Minibinder design against PTS sugar transporter subunit IIA

The target is PTS sugar transporter subunit IIA from a Rhodanobacteraceae bacterium.

Target sequence: MRLSHLLSFDRIVLAHAASDRDAVLQQLAALLSSRDHPQDALYAALRRRELGSSTALGDGVAIPHTRVEQLDKPLAAFVTTRSGVDFQAPDDVPVDLFFALLVPAHATSEHLAILAEFAECFSDAAVRELCAMRANHNASSTFSAIP

Starting binder: GLEEFKKELDSFLERIKNAPPSERNKIRDEMFKVGIKTIEEVEKSGYDPDDFKDLLEYTFVDALKVIRQ

Computed backbone of the complex, before any changes:
């Protein structure tokens, strides 16, 4: 599955001004929200998951995620921030690339595979650099850098 | 129970840390398969599997952190 198939342009925000974890999680929740899944509920779920164990992978990347009831298929959002945000990363590097994922509560294997693919994708410094360099460009350019 | 499951998952994480990079994804996938079987057994016994699902998910993400290093 190509990761770009999980994103749409209305769920991509580049060069976001957020400077702390909760502000980033609120922006991600807003992008993922719908009539059936309000922002406040998604924020609470994302925050609860993050507090259990940080989703920061190192090298400025995090993969916030949560299981969601009554969701038919996975839904993703992508945010870059103007400056790094403290996300308790294992390498102590502030995070400025956030790939968020909502998964159906009954899907135990699908979302882990998606997260693994994303972690491998962003282990490539060229991919990270393309996303960071294009933070001030339109979403189309950044979307093309995501494999 | 849950404590025993945690010890098993932690053992997989140690195996990943000590393995050559080329073998780490295979060990992670083995951990995942074992974890899924345990969750299925919990569900068949009529218990709520959520704590087991959370633990597997958290440990899988920790494995991704290790594999990237």
């Amino acid at each position: 599955m190509r990761l770009s198939h999980l994103l749409s342009f209305d769920r991509i925000v580049l060069a976001h001004a957020a400077s702390d974890r909760d502000a980033v999680l609120q922006q991600l929740a807003a992008l993922l929200s719908s009539r059936d899944h309000p922002q406040d509920a998604l924020y609470a779920a994302l925050r609860r998951r993050e507090l259990g164990s940080s989703t920061a992978l190192g090298d400025g990347v995090a993969i916030p995620h949560t299981r969601v009831e009554q969701l038919d298929k996975p839904l993703a959002a992508f945010v870059t921030t103007r400056s790094g945000v403290d996300f308790q990363a294992p390498d102590d590097v502030p995070v400025d690339l956030f790939f968020a994922l909502l998964v159906p509560a009954h899907a135990t294997s699908e979302h882990l595979a998606i997260l693994a693919e994303f972690a491998e994708c962003f282990s490539d410094a060229a991919v990270r650099e393309l996303c960071a360099m294009r933070a001030n460009h339109n979403a189309s350019s950044t979307f093309s850098a995501i494999p | 129970g849950l404590e025993e499951f945690k010890k098993e998952l932690d053992s997989f994480l140690e195996r990943i840390k000590n393995a050559p990079p080329s073998e780490r994804n295979k060990i992670r996938d083995e951990m995942f398969k074992v974890g899924i079987k345990t969750i299925e057994e919990v569900e068949k016994s009529g218990y709520d599997p959520d704590d087991f699902k959370d633990l597997l998910e958290y440990t899988f993400v920790d494995a991704l952190k290790v594999i990237r290093q």

All structures and effects on binding described here are computed predictions, not measurements.

Trial 1. What does F60L do in the binder's third helix? Result: It ranks about level with the starting design, which remains the incumbent. F60 lies against the target's L112 and A116. The smaller leucine keeps only L112, while binder K53 gains a hydrogen bond to the backbone of target A105. A ring at position 60 appears dispensable.

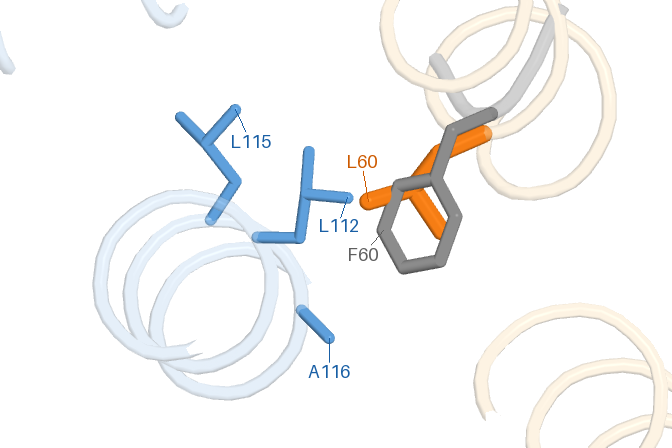
F60L near target L112, L115 and A116, with the old side chain gray, the new one orange and target residues blue. Only one of the repeated predictions is pictured each time, with dashes for its possible hydrogen bonds; the discussion ignores those that don't recur across predictions.

Trial 2. How does the binder fare with L64R/Q69I, in helix 3 and at its C-terminus? Result: It is predicted to bind far worse, and the pair is dropped. L64 rests on the target's L115, A116 and A119, whereas Q69 only grazes target P90. The variant cannot be placed reliably. Putting a charge on that nonpolar patch is the likelier cause, but neither mutation is tested alone.

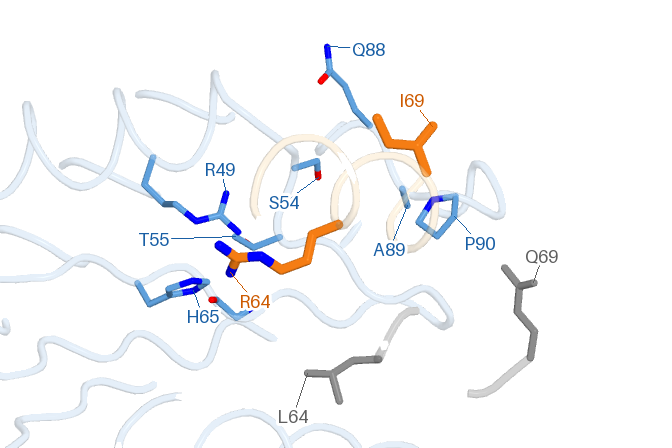
L64R/Q69I laid onto the earlier pose, near target I63, H65 and P90.

Trial 3. What follows from E57Q in helix 3? Result: The variant ranks worse, so the incumbent stays. Binder E57 forms salt bridges with the target's R49 and R67 and a hydrogen bond with its H65. Glutamine is similar in size but neutral, and the model finds no convincing arrangement for it. This basic part of the target probably needs a negative partner.

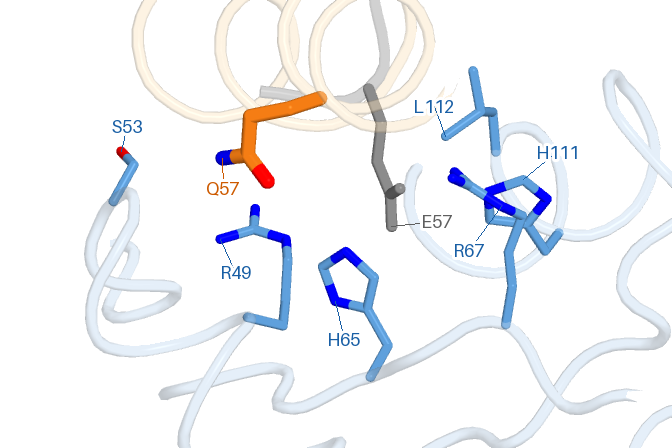
E57Q laid onto the earlier pose, among target R49, H65 and R67.

Trial 4. How does V61N, one turn along the same helix, compare? Result: It comes out behind in the prediction and is discarded. Binder V61 only brushes the target's R49, S54, T55, L57 and H65, and the variant's placement is uncertain. Such light contacts explain little, though a small amide may be costly to shield from water here.

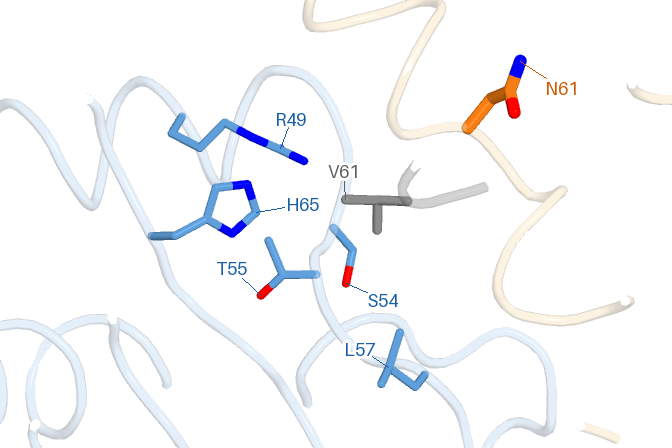
V61N laid onto the earlier pose, near target T55, L57 and H65.

Trial 5. What happens with N25W/F60K, in helices 2 and 3? Result: The pair ranks far worse and is not kept. In the incumbent, N25 hydrogen-bonds to target E120 and F60 covers target L112 and A116; the variant has no dependable pose. Lysine may suit that nonpolar surface poorly, and tryptophan may crowd a polar contact, but their effects cannot be separated.

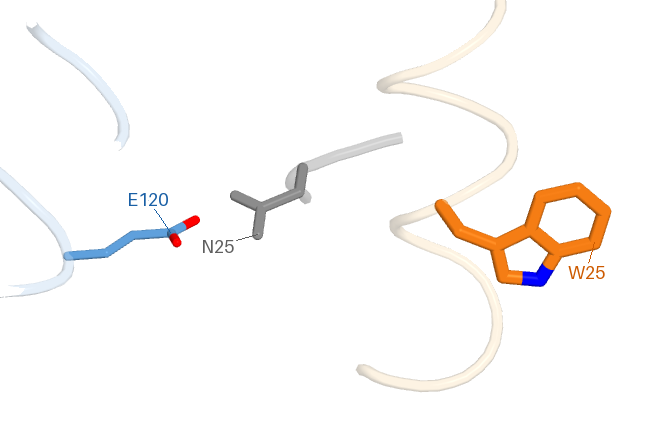
N25W from this pair, laid onto the earlier pose beside target E120.

Trial 6. What is the effect of D62A in helix 3? Result: Predicted binding is far worse, and the aspartate stays. Binder D62 makes only glancing contact with target S53, yet with alanine the model cannot settle on a complex. The contacts do not account for so large a loss. The acid's charge or its hydrogen-bonding ability may matter more than this pose shows.

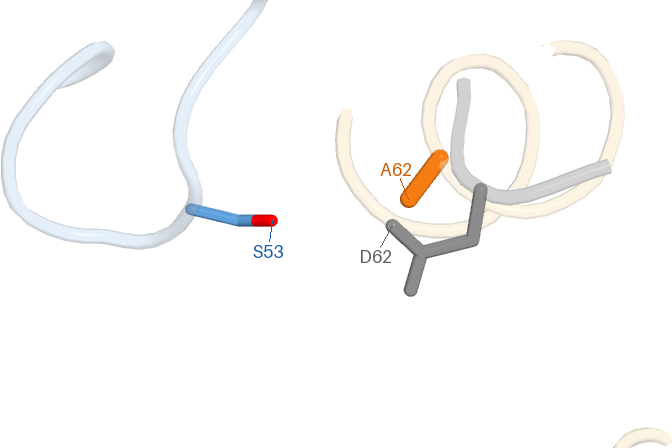
D62A laid onto the earlier pose, beside target S53.

Trial 7. Where does E57Q/Q69M stand against the incumbent? Result: It ranks worse and is set aside. Again the binder gives up the charge that pairs with target R49 and R67, and again no trustworthy pose emerges. E57Q alone also falls behind, so it could explain the result, and methionine at the binder's tip does not rescue it.

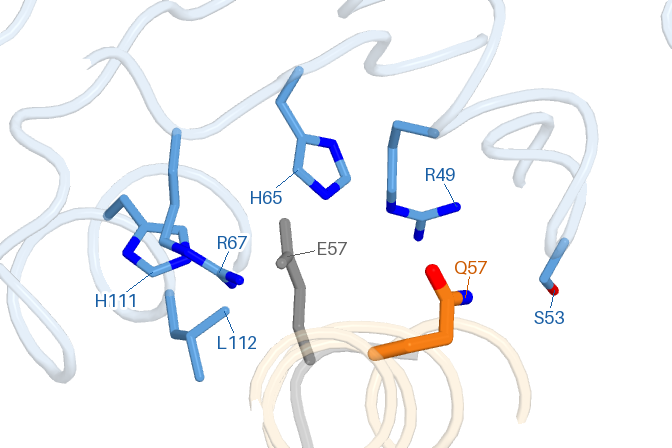
E57Q from this pair, laid onto the earlier pose near target R49, H65 and R67.

Trial 8. What does F60Y do in helix 3? Result: It comes out ahead in the prediction and becomes the incumbent. Tyrosine lies on the target's L112 and A116 just as phenylalanine does. Its hydroxyl may suit a partly exposed edge while the ring preserves the nonpolar contact, but no new interaction appears to explain the gain.

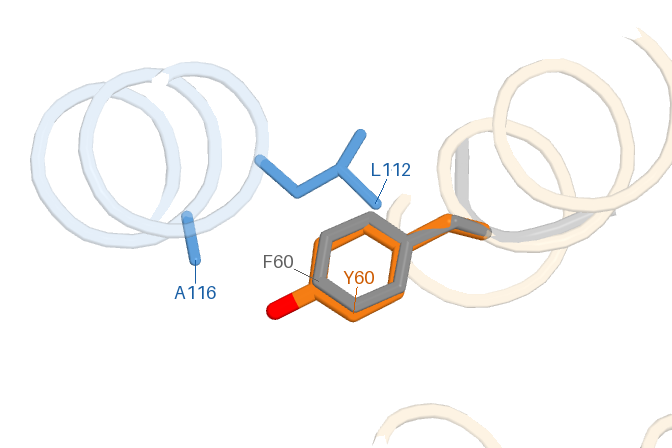
F60Y beside target L112 and A116.

Trial 9. How does Y58I in helix 3 compare with the F60Y design? Result: It ranks better, so I58 is carried forward with Y60. Binder Y58 presses against the target's R49, G52 and S53, whereas isoleucine only skims R49 and S53. Less contact accompanies a better ranking, perhaps because the bulky ring hinders the rest of the helix from seating well.

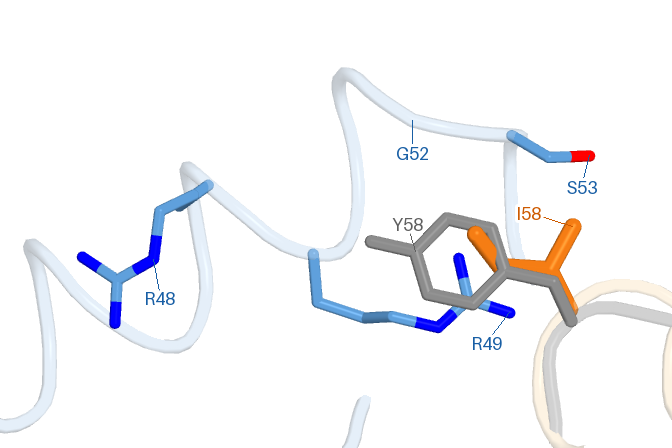
Y58I near target R49, G52 and S53.

Trial 10. What comes of E57D? Result: The variant is predicted to bind better and takes over as incumbent. By now, binder E57 pairs with target R67, hydrogen-bonds to H111 and leans on L112. Aspartate instead forms a salt bridge with target R49 and both touches and hydrogen-bonds to H65. Unlike glutamine it retains the charge, and its shorter reach may fit this basic site more comfortably.

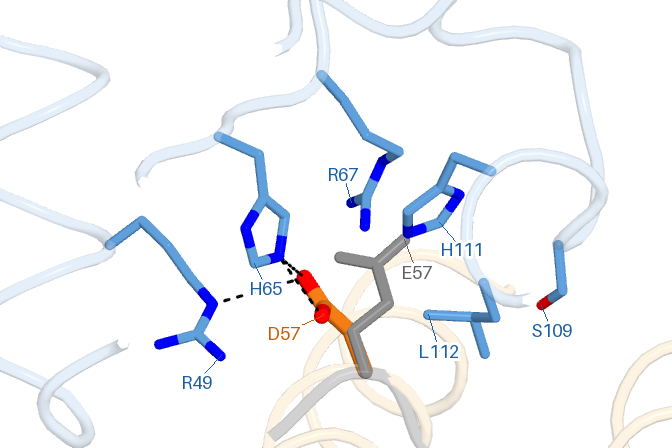
E57D among target R49, H65, R67 and H111.

Trial 11. How does the binder respond to K65Q in helix 3? Result: It ranks worse, and lysine is retained. K65 lies along the target's L57 and P90 and hydrogen-bonds to S53 and the backbone of S54. Glutamine keeps most of this, trading the S53 bond for one to the backbone of target A56, while binder I58 settles against S53. With the contacts so similar, the loss may reflect lysine's charge or length.

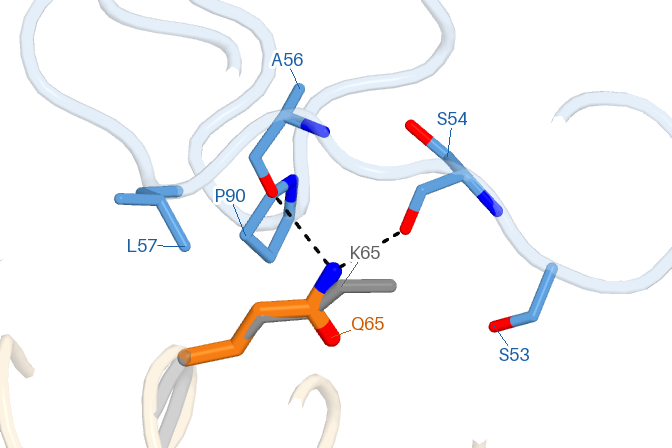
K65Q near target S53, S54, A56, L57 and P90.

Trial 12. What does F32K/D62E, in helices 2 and 3, bring? Result: The pair comes out ahead in the prediction, and both mutations join the incumbent. Binder F32 touches target S109 and L112, and lysine keeps L112, presumably through its hydrocarbon stem. E62 preserves the hydrogen bond that D62 now makes to target S53. Meanwhile binder D57 switches from target R49 and H65 to R67 and H111. Target R67 loses its salt bridge with binder D54 and sits near the like charge of binder K53. Neither mutation can be credited alone.

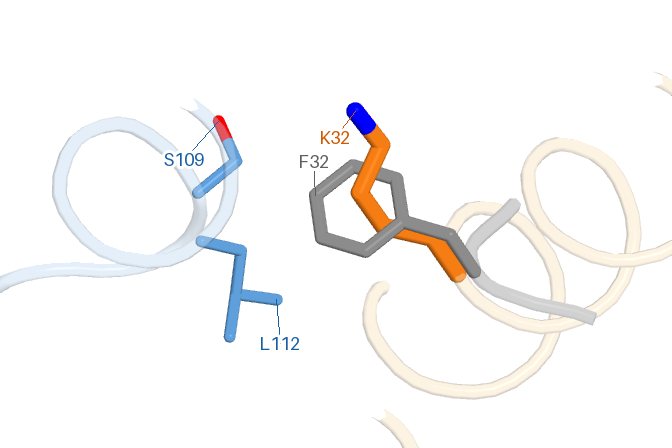
F32K from this pair, beside target S109 and L112.

Trial 13. What happens with D57W? Result: It ranks far worse and is rejected. The binder loses D57's salt bridge to target R67 and hydrogen bond to H111. The pose shifts, leaving the tryptophan against target L3 and pulling binder K65 off target L57. Together with E57Q and E57D, this suggests that the site calls for an acid and has little use for neutral bulk.

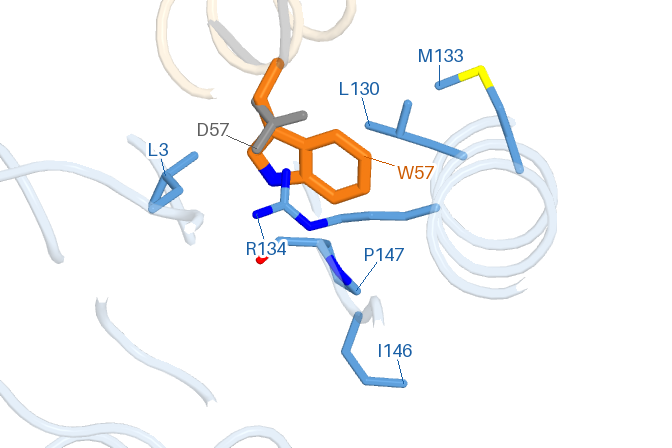
D57W with the old binder laid onto the new pose, near target L3, L130 and M133.

Trial 14. How does R68G, at the end of helix 3, fare? Result: The ranking is essentially unchanged, and the incumbent keeps R68. The arginine forms a salt bridge with target D59, hydrogen-bonds to the backbones of G58 and A119, and touches L57 and S123, but it also sits near the positive R128. Glycine makes no lasting contact. Elsewhere, binder D57 returns to target R49 and H65, and binder D54 regains target R67. These shifts, or relief of charge repulsion, may offset the loss.

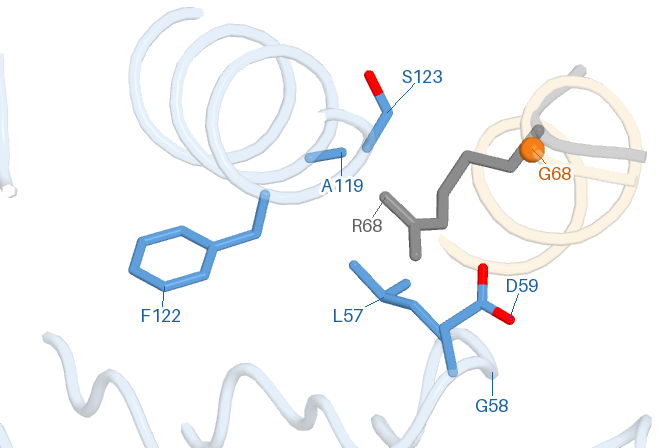
R68G near target L57, G58, D59, A119 and S123.

Trial 15. What is the effect of V61Y? Result: It finishes about even in the prediction, so valine stays. Binder V61 now rests on target I63. Tyrosine spreads across the target's T55, L57, I63, H65 and L115 and hydrogen-bonds to the backbones of T55 and I63. There is evidently room for a ring, though filling it brings no clear gain. Given V61N, a substantial nonpolar surface may matter more here than size.

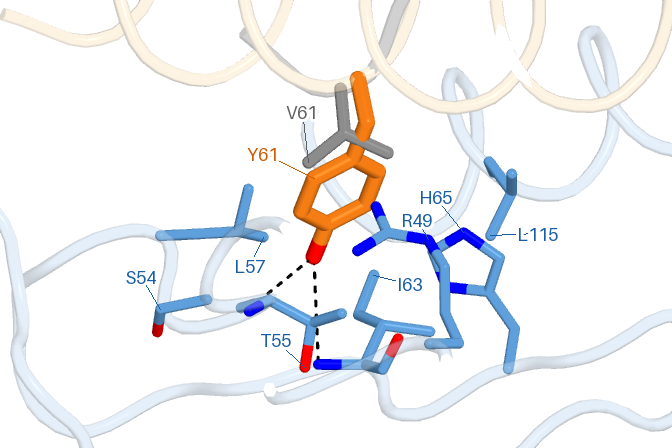
V61Y among target T55, L57, I63, H65 and L115.

Trial 16. Where does K32Y in helix 2 land? Result: It is predicted to bind worse and is not adopted. Tyrosine adds target S109 to lysine's contact with L112, and binder D57 and I58 lean on target R67 and G52, respectively. However, binder L56 leaves target L112, and D57 loses its hydrogen bond to target H111. A ring at position 32 may disturb its neighbors, which would fit trial 12 without showing which mutation helped there.

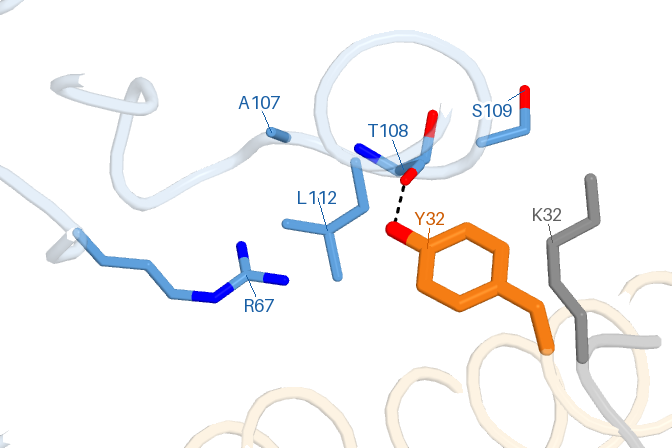
K32Y near target T108, S109 and L112.

Trial 17. How does K65V compare? Result: The variant ranks far worse, leaving the incumbent in place. Binder K65 reaches across target L57 and P90 to the backbone of S54, and with valine the complex is no longer modelled reliably. Valine is short, has no side-chain hydrogen-bond donor and is less suited to a helix. That could explain why it costs more than glutamine does.

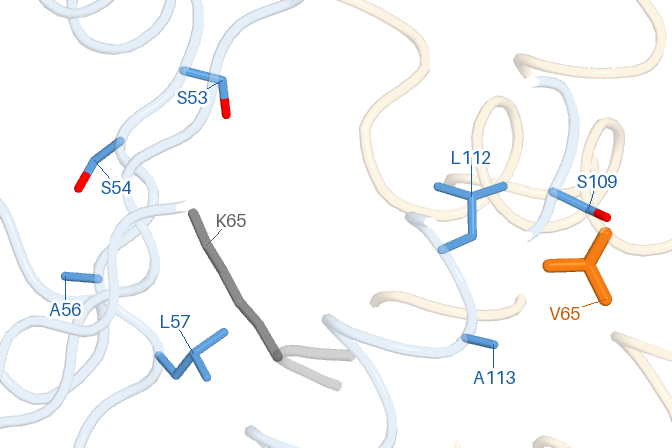
K65V laid onto the earlier pose, near target S54, A56 and L57.

Trial 18. What does K53P do in helix 3? Result: It falls far behind in the prediction and is discarded. Binder K53 lies against target R67, despite their like charges, and hydrogen-bonds to the backbone of target A105. Proline cannot make that bond and probably distorts the helix bearing most of the interface. No credible pose remains to distinguish these causes.

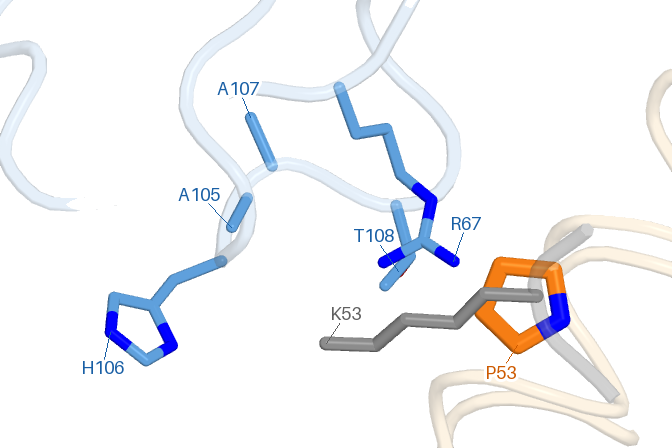
K53P laid onto the earlier pose, near target R67 and A105.

The best design overall is the one from trial 12, carrying F32K/E57D/Y58I/F60Y/D62E. It ranks far better than the starting binder, and its interface is predicted with confidence.

Final binder: GLEEFKKELDSFLERIKNAPPSERNKIRDEMKKVGIKTIEEVEKSGYDPDDFKDLLDITYVEALKVIRQ

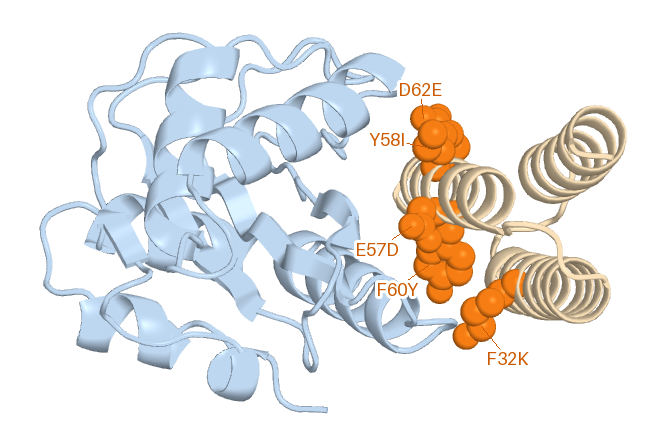
The final complex, with the target pale blue, the binder pale orange and side chains that differ from the start as orange spheres.

Against this target, the predictions favor an unbroken third helix with an acid at binder position 57, preferably aspartate, facing the target's R49, H65, R67 and H111. They also favor K65, reaching over target L57 and P90 to the S54 backbone, and an acid at position 62 beside target S53. Binder Y60 and L64 cover the nonpolar patch of target L112, L115 and A116. Position 61 accepts valine or tyrosine, while isoleucine at 58 and lysine at 32 each rank above tyrosine. R68 looks well connected but can be replaced by glycine at little predicted cost.

The predictions disfavor neutral residues at 57, glutamine or valine at 65, alanine at 62, asparagine at 61 and proline at 53. Positive charges at 60 and 64 also look risky, although each is tested only alongside another mutation.